The target is a transferrin-binding protein-like solute binding protein from Paracoccus sp.

Target sequence: MACLFVAACGGGGGSSVTPVDPVAPSFNALMAESRAFYGTYAGDGKLSDNLTPQMPVAGNFNYQGTALLWTGDKINNTSLDTPDMDTVVAAGRLSATADIAGNSITGQITDFKSATGQPMVSGSVGVGGTISDNSYIGTPTGQLNIGINRYNVTGGSVIGHFVGDYARGTAGIVAGNLNEGAETFMMTYTGER

Starting nanobody, numbered sequentially: QVQLQESGGGLVQAGGSLRLSCAASGTFFIIISMGWYRQAPGKEREFVATIDSDGGTNYADSVKGRFTISRDNAKNTVYLQMNSLKPEDTAVYYCAVFVIEISLGYRVVQYWGQGTQVTVSS

Predicted starting complex, target first:
Amino acid sequence: MACLFVAACGGGGGSSVTPVDPVAPSFNALMAESRAFYGTYAGDGKLSDNLTPQMPVAGNFNYQGTALLWTGDKINNTSLDTPDMDTVVAAGRLSATADIAGNSITGQITDFKSATGQPMVSGSVGVGGTISDNSYIGTPTGQLNIGINRYNVTGGSVIGHFVGDYARGTAGIVAGNLNEGAETFMMTYTGER
Amino acid sequence: QVQLQESGGGLVQAGGSLRLSCAASGTFFIIISMGWYRQAPGKEREFVATIDSDGGTNYADSVKGRFTISRDNAKNTVYLQMNSLKPEDTAVYYCAVFVIEISLGYRVVQYWGQGTQVTVSS
Repeated sequence: MACLFVAACGGGGGSSVTPVDPVAPSFNALMAESRAFYGTYAGDGKLSDNLTPQMPVAGNFNYQGTALLWTGDKINNTSLDTPDMDTVVAAGRLSATADIAGNSITGQITDFKSATGQPMVSGSVGVGGTISDNSYIGTPTGQLNIGINRYNVTGGSVIGHFVGDYARGTAGIVAGNLNEGAETFMMTYTGER
Repeated sequence: QVQLQESGGGLVQAGGSLRLSCAASGTFFIIISMGWYRQAPGKEREFVATIDSDGGTNYADSVKGRFTISRDNAKNTVYLQMNSLKPEDTAVYYCAVFVIEISLGYRVVQYWGQGTQVTVSS
């Protein structure tokens, strides 16, 4: 739950998904939400310049946001700090929960919407890991269906960070293999609480 | 930058064994996984095996049970033990390393070795 009643959020962005929103986000809506996150947490710089300087000592934080998927040779032209928004294959929804005192964050990326001209994408990718200071590392899980192809996530890494004051945001990169390493994928995800 | 050095290829009789090695070197990267791919003449490069940083392994169906991938994390070296070799295993074998390059704002890059020839005679 990124926002509660009016007093709980900044209330300005049209890209936030709330519990009462009757319409699932489109690809364009997910992309707009992702761009808004970068505007807020990177501004004219990079996400890596805005890592949470002082982590909370405890708390259970729920993050909602988006994820971006690249496959094939498009992976070579994008990054977590400066994602290539023009070559995204599909966008998805991030939901994650951090247990700060327990040093863990667990999340899922689902509900993919493909860019125009790209194959349909569905599936679920597990993300998260063990928290150390303002960062976390883990192993991705799950499966991706891209067009007619069915892939298992069979290896790789999740590297994530908390960004902004008091871990208000999180962002990470997923880099992994599909179906015994025949293919590779990269995702980024961003979310705020 | 990552540089890869493969070794261990050669000519072997069907039913024989070979062990391939690949050492990764360089700076400013985090290795996500290491693996082996192969390319027979006139064919596309195909996946053989991968091992991730936690030791999880995956194999192509055509080599499962015959090939074993392993790694030495202290040396950033991956090995492929190839047993019960068949003529169909004849190919150039390429080491591949899937990394995140830190200096590029957490960018994913896949690096390839030069390849080593494996020839399995009938």

Every structure and effect on binding described here is a computed estimate, and none has been measured.

What does Leu104Arg do in the binder's CDR3?

Result: The design ranks about level with the start, which is kept. Leucine and arginine both only graze the target's Ser79, so this position seems to contribute little. Binder Arg107 loses its hydrogen bond to the target's Thr78 backbone, at no apparent cost.

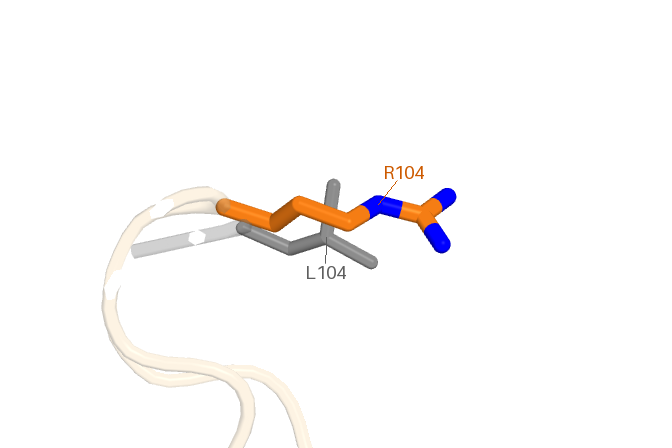
Leu104Arg, with the old side chain gray and the new one orange; target residues, blue in these close-ups, are too distant to appear here. Here and below, any dashes link polar atoms that lie close in one sampled model; the text follows the consensus of the predictions, so the two can differ.

How does the neighboring substitution Gly105Asp fare?

Result: Predicted binding is essentially unchanged, and glycine stays. Both residues make backbone hydrogen bonds with the target's Leu80 and Asp81. Aspartate adds a salt bridge to target Lys46 but also brings its negative charge close to Asp81, and the two effects may cancel.

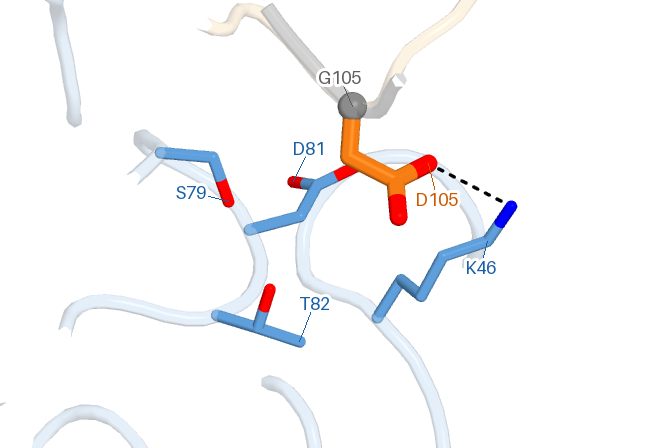
Gly105Asp with target Lys46, Ser79, Asp81 and Thr82.

What happens with Ile100Val, also in CDR3?

Result: The ranking hardly moves, so isoleucine is retained. Either side chain rests against the target's Ile159, suggesting that the shorter valine is enough for this hydrophobic contact.

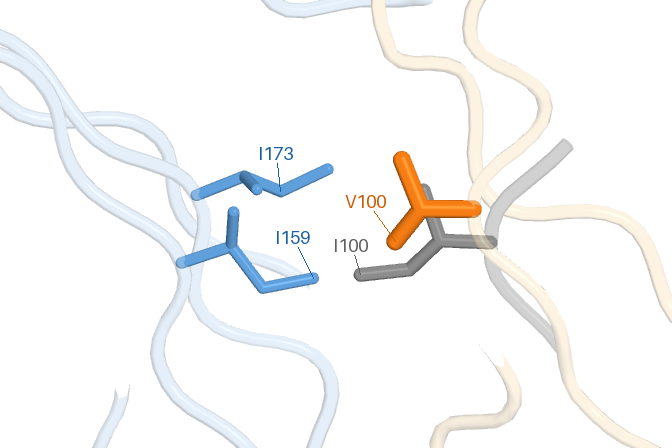
Ile100Val with target Ile159 and Ile173.

What is the effect of Phe98Pro, near the start of CDR3?

Result: It is predicted to destabilize the complex severely and is dropped. Phenylalanine lies across the target's Ala175, Gly176 and Thr184, whereas the proline design cannot be placed reliably. Proline removes the aromatic ring and constrains the backbone, and either change could be responsible.

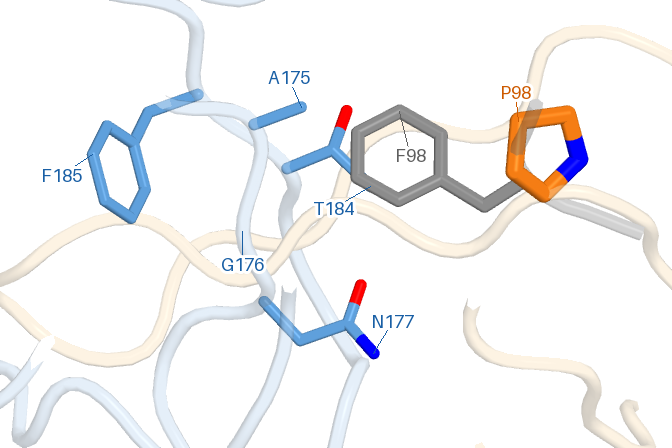
Phe98Pro, overlaid on the earlier design's pose, with target Ala175, Gly176, Asn177, Thr184 and Phe185.

How does Val108Phe, later in CDR3, compare?

Result: This design ranks lower than the start and is set aside. Valine nestles among the target's Ile75, Ile173, Ala175 and Met186. With phenylalanine the binding arrangement is uncertain, perhaps because the ring is too bulky for that space.

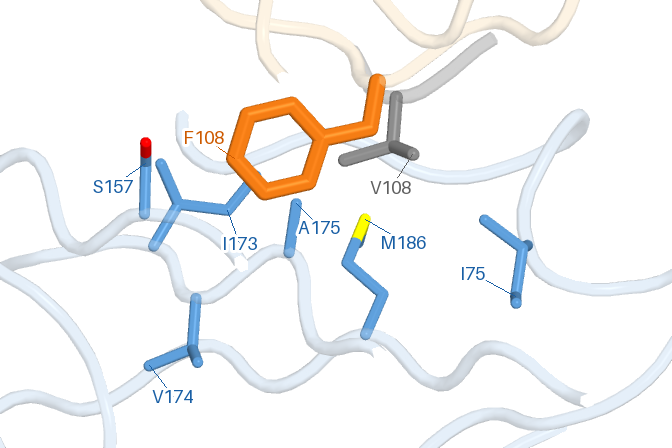
Val108Phe with target Ile75, Ile173, Ala175 and Met186.

What does Phe98Tyr do?

Result: It is predicted to strengthen binding, giving a new best design so far. The ring keeps its contact with target Thr184 and shifts from Ala175 and Gly176 toward Ile75, while binder Ile32 leaves target Ser157. These changes do not clearly explain the gain. Later models show Tyr98 hydrogen bonding to the target's Phe185 backbone, so the added hydroxyl may be what helps.

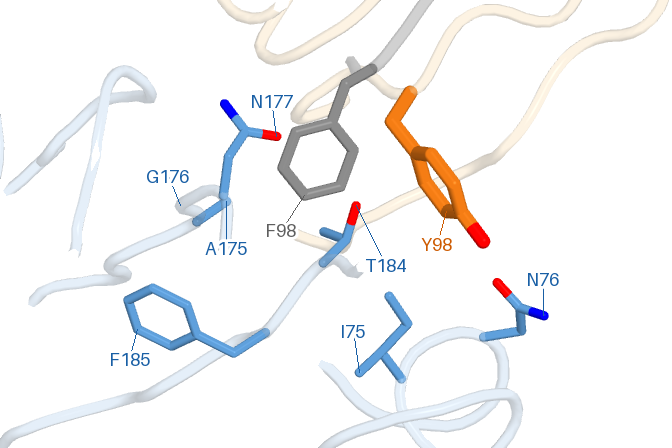
Phe98Tyr with target Ile75, Ala175, Gly176, Thr184 and Phe185.

With Tyr98 in place, what comes of Asp52Asn in CDR2?

Result: The two designs rank about equally, and aspartate remains. Aspartate hydrogen bonds to the target's Thr154 and touches Asn177; asparagine bonds to the Thr154 backbone and touches Gly155. The negative charge appears dispensable.

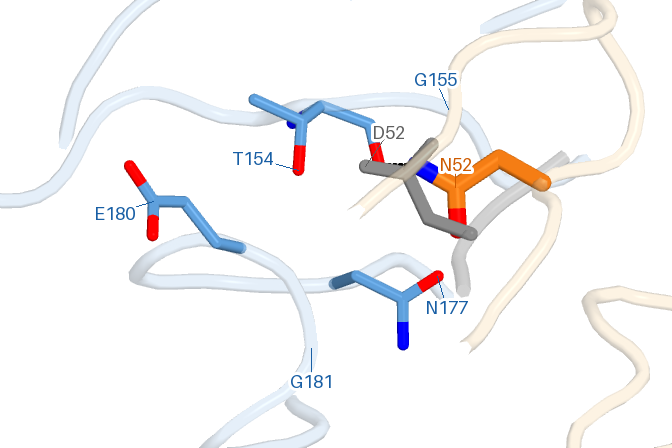
Asp52Asn with target Thr154, Gly155 and Asn177.

How does Tyr106Lys in CDR3 turn out?

Result: Predicted binding weakens sharply, and the substitution is discarded. Tyrosine contacts the target's Leu80, Ile159, His161 and Ile173, hydrogen bonds to His161, and pairs its backbone with that of Leu80. The lysine design has no dependable placement. A flexible, charged chain is probably a poor replacement for a ring on this largely hydrophobic patch.

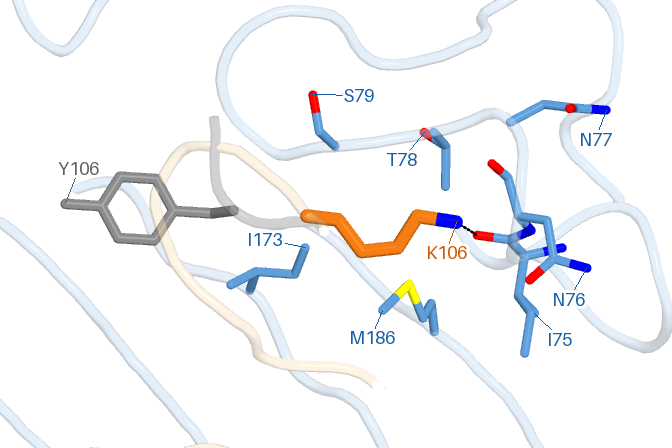
Tyr106Lys with target Ile75, Thr78, Ser79, Ile173 and Met186.

What about Asp52Ala in CDR2?

Result: The design ranks far below the best design so far and is not kept. Aspartate reaches the target's Thr154 and Asn177, but with alanine the model settles on no convincing arrangement. Since uncharged asparagine is tolerated, the likelier problem is that alanine is too small.

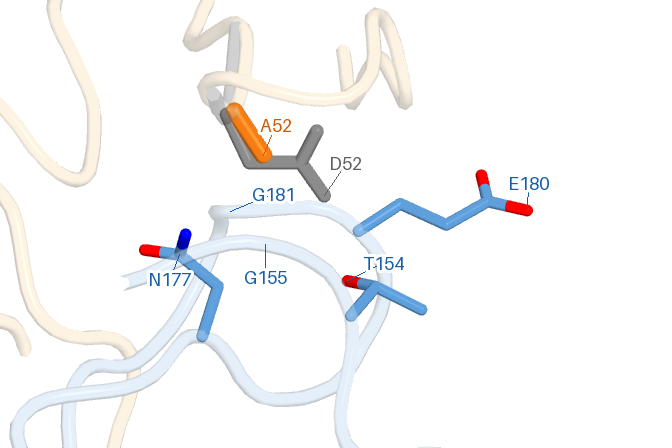
Asp52Ala, overlaid on the earlier design's pose, with target Thr154, Gly155 and Asn177.

What follows from Val108Thr in CDR3?

Result: The substitution is predicted to stabilize the complex and is carried forward with Tyr98. In this background valine touches the target's Ile75 and Met186. Threonine keeps the Met186 contact, hydrogen bonds to the Ile75 backbone and pairs its own backbone with target Thr78. It probably suits the site by offering a hydroxyl at about valine's size. Other contacts shift too: binder Ser33 gains a hydrogen bond to target Asn177, while binder Ser53 loses one to the target's Gly156 backbone.

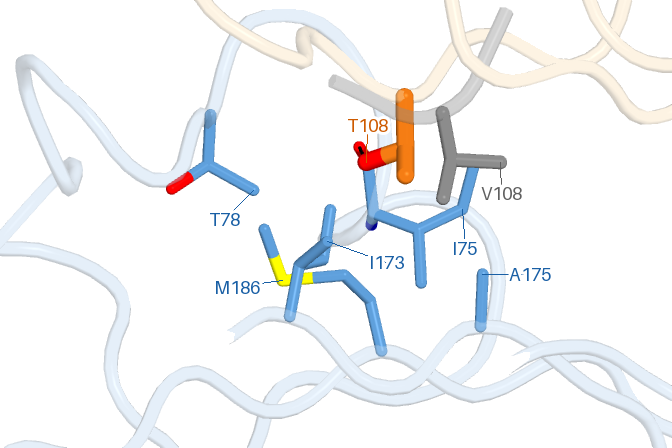
Val108Thr with target Ile75, Thr78, Ile173, Ala175 and Met186.

How does the binder respond to Asn58Arg in CDR2?

Result: It ranks lower, so asparagine stays. Asparagine hydrogen bonds to the backbone of the target's Glu180. Arginine lies against Glu180 and Thr154, but loses that bond and forms no salt bridge, which may account for the drop. An opposite charge nearby does not guarantee a useful pairing.

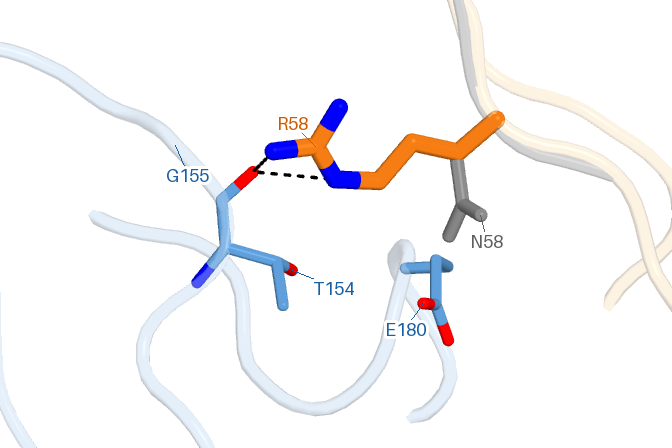
Asn58Arg, with the old binder overlaid on the new pose, beside target Thr154, Gly155 and Glu180.

What does Asp52Thr do in the current background?

Result: No clear change in binding is predicted, and aspartate is kept. Here aspartate simply touches the target's Gly155, and threonine does the same, which again suggests that the charge is unnecessary.

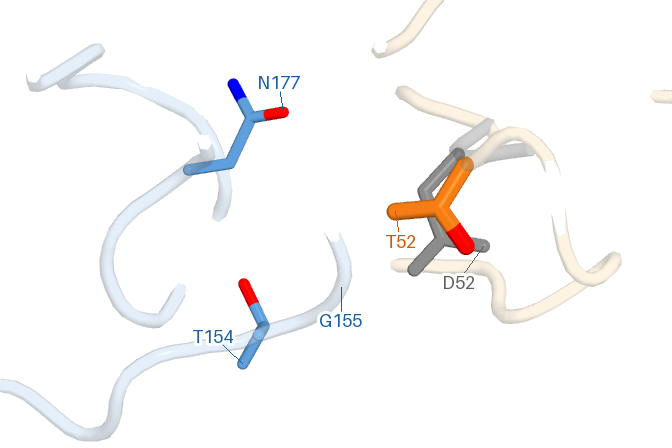
Asp52Thr with target Thr154, Gly155 and Asn177.

What is the outcome of Tyr98His in CDR3?

Result: The complex is predicted to be much less stable, and tyrosine stays. Histidine still touches the target's Ile75 and Thr184, but gives up tyrosine's contacts with Ala175 and Gly176 and its hydrogen bond to the Phe185 backbone. Binder Thr108 also loses its backbone pairing with target Thr78. The smaller, more polar ring seems unable to cover this surface as phenylalanine or tyrosine does.

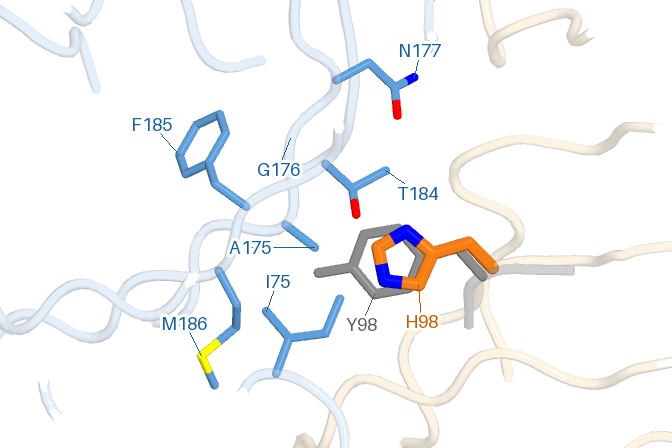
Tyr98His with target Ile75, Ala175, Gly176, Thr184 and Phe185.

Where does Thr50Asn in CDR2 leave the design?

Result: It ranks higher and becomes the best design so far, with Asn50 joining Tyr98 and Thr108. Threonine and asparagine both sit against the target's Gly181, so the contacts leave the improvement unexplained.

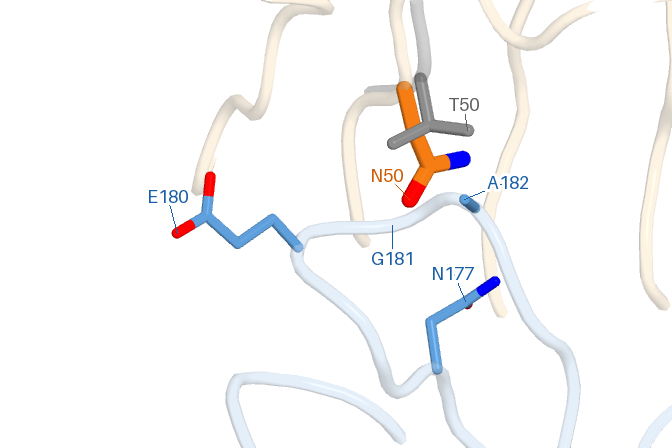
Thr50Asn with target Asn177, Glu180, Gly181 and Ala182.

What happens with Ile30Asp in CDR1?

Result: The substitution is predicted to weaken binding greatly and is left out. Isoleucine only brushes the target's Ile159, while aspartate hydrogen bonds to target Ser157. Some contacts form elsewhere, but the hydrogen bonds from binder Ser33 to target Asn177 and from binder Thr108 to target Thr78 disappear. A charge at this edge may unsettle the wider interface at a cost the new bonds cannot repay.

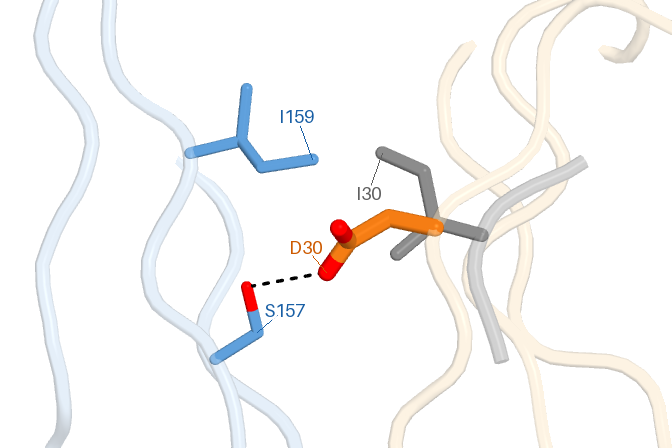
Ile30Asp with target Ser157 and Ile159.

How does Asp52Met in CDR2 compare?

Result: It ranks much the same as the best design so far and is not adopted. Methionine keeps aspartate's contact with target Gly155 and also reaches Asn177, while binder Asn50 gains a hydrogen bond to the target's Gly181 backbone. With aspartate, asparagine, threonine and methionine all tolerated, having more bulk than alanine seems to matter more here than polarity.

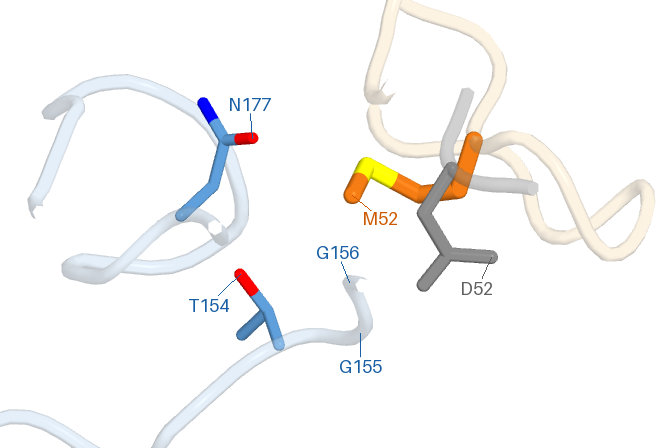
Asp52Met with target Thr154, Gly155, Gly156 and Asn177.

What is the effect of Ser33Ile in CDR1?

Result: Weaker binding is predicted, so serine remains. Its hydrogen bond to the target's Asn177 gives way to isoleucine resting against Gly176 and Asn177. Binder Asn50 now bonds to Asn177, but binder Phe47, Asp52 and Tyr106 lose their respective contacts with target Ala182, Gly155 and Leu80. A small polar residue probably fits this spot more comfortably.

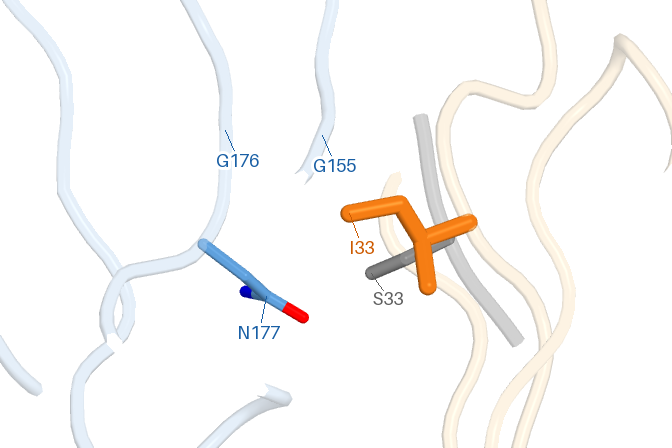
Ser33Ile with target Gly155, Gly176 and Asn177.

What does Ile32Thr, next door in CDR1, do?

Result: The design ranks much lower and is dropped. Threonine keeps isoleucine's contact with target Ala175 and adds Gly156 and Ser157. However, binder Tyr106 loses its packing against target Leu80, binder Thr108 loses its pairing with target Thr78, and binder Asp61 comes near the like-charged target Glu180. The larger, nonpolar isoleucine may help hold the whole binder in position.

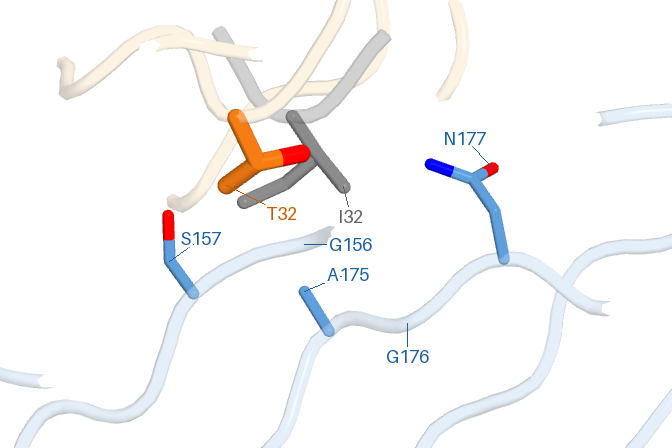
Ile32Thr with target Gly156, Ser157 and Ala175.

The best design overall carries Thr50Asn, Phe98Tyr and Val108Thr. It ranks far higher than the start, and its interface is predicted with confidence.

Final sequence: QVQLQESGGGLVQAGGSLRLSCAASGTFFIIISMGWYRQAPGKEREFVANIDSDGGTNYADSVKGRFTISRDNAKNTVYLQMNSLKPEDTAVYYCAVYVIEISLGYRTVQYWGQGTQVTVSS

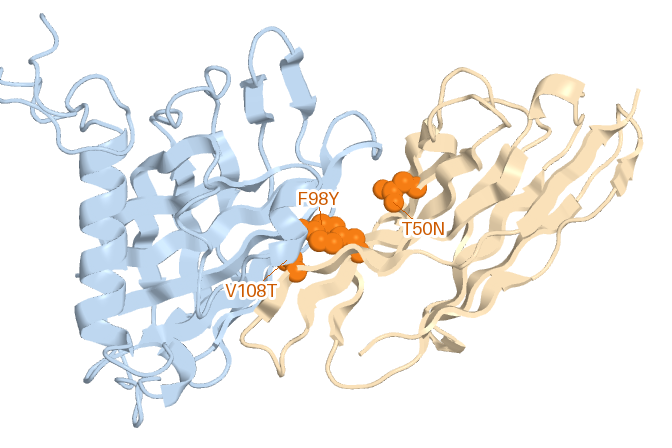
The final complex, with the target pale blue, the binder pale orange and the side chains that differ from the start shown as orange spheres.

The predictions favor a binder whose CDR3 carries much of the interface. Tyr98 covers the target's Ile75, Ala175, Gly176 and Thr184 and bonds to the Phe185 backbone, while Tyr106 occupies the patch formed by target Leu80, Ile159, His161 and Ile173. Position 108 suits a compact threonine that can bond to the target's Ile75 backbone. Backbone pairing from binder positions 105, 106 and 108 to target Thr78, Leu80 and Asp81 is worth preserving, since the Thr78 link vanishes in several much lower-ranked designs.

In CDR1, the models prefer hydrophobic isoleucines at 30 and 32 and a small hydrogen-bonding serine at 33, facing target Asn177. In CDR2, they favor asparagine at 50 and 58, beside target Gly181 and Glu180, and something larger than alanine at 52. Binder positions 100, 104 and 105 tolerate the substitutions tried. The predictions argue against proline or histidine at 98, lysine at 106, a bulky ring at 108, aspartate at 30, threonine at 32, isoleucine at 33 and arginine at 58.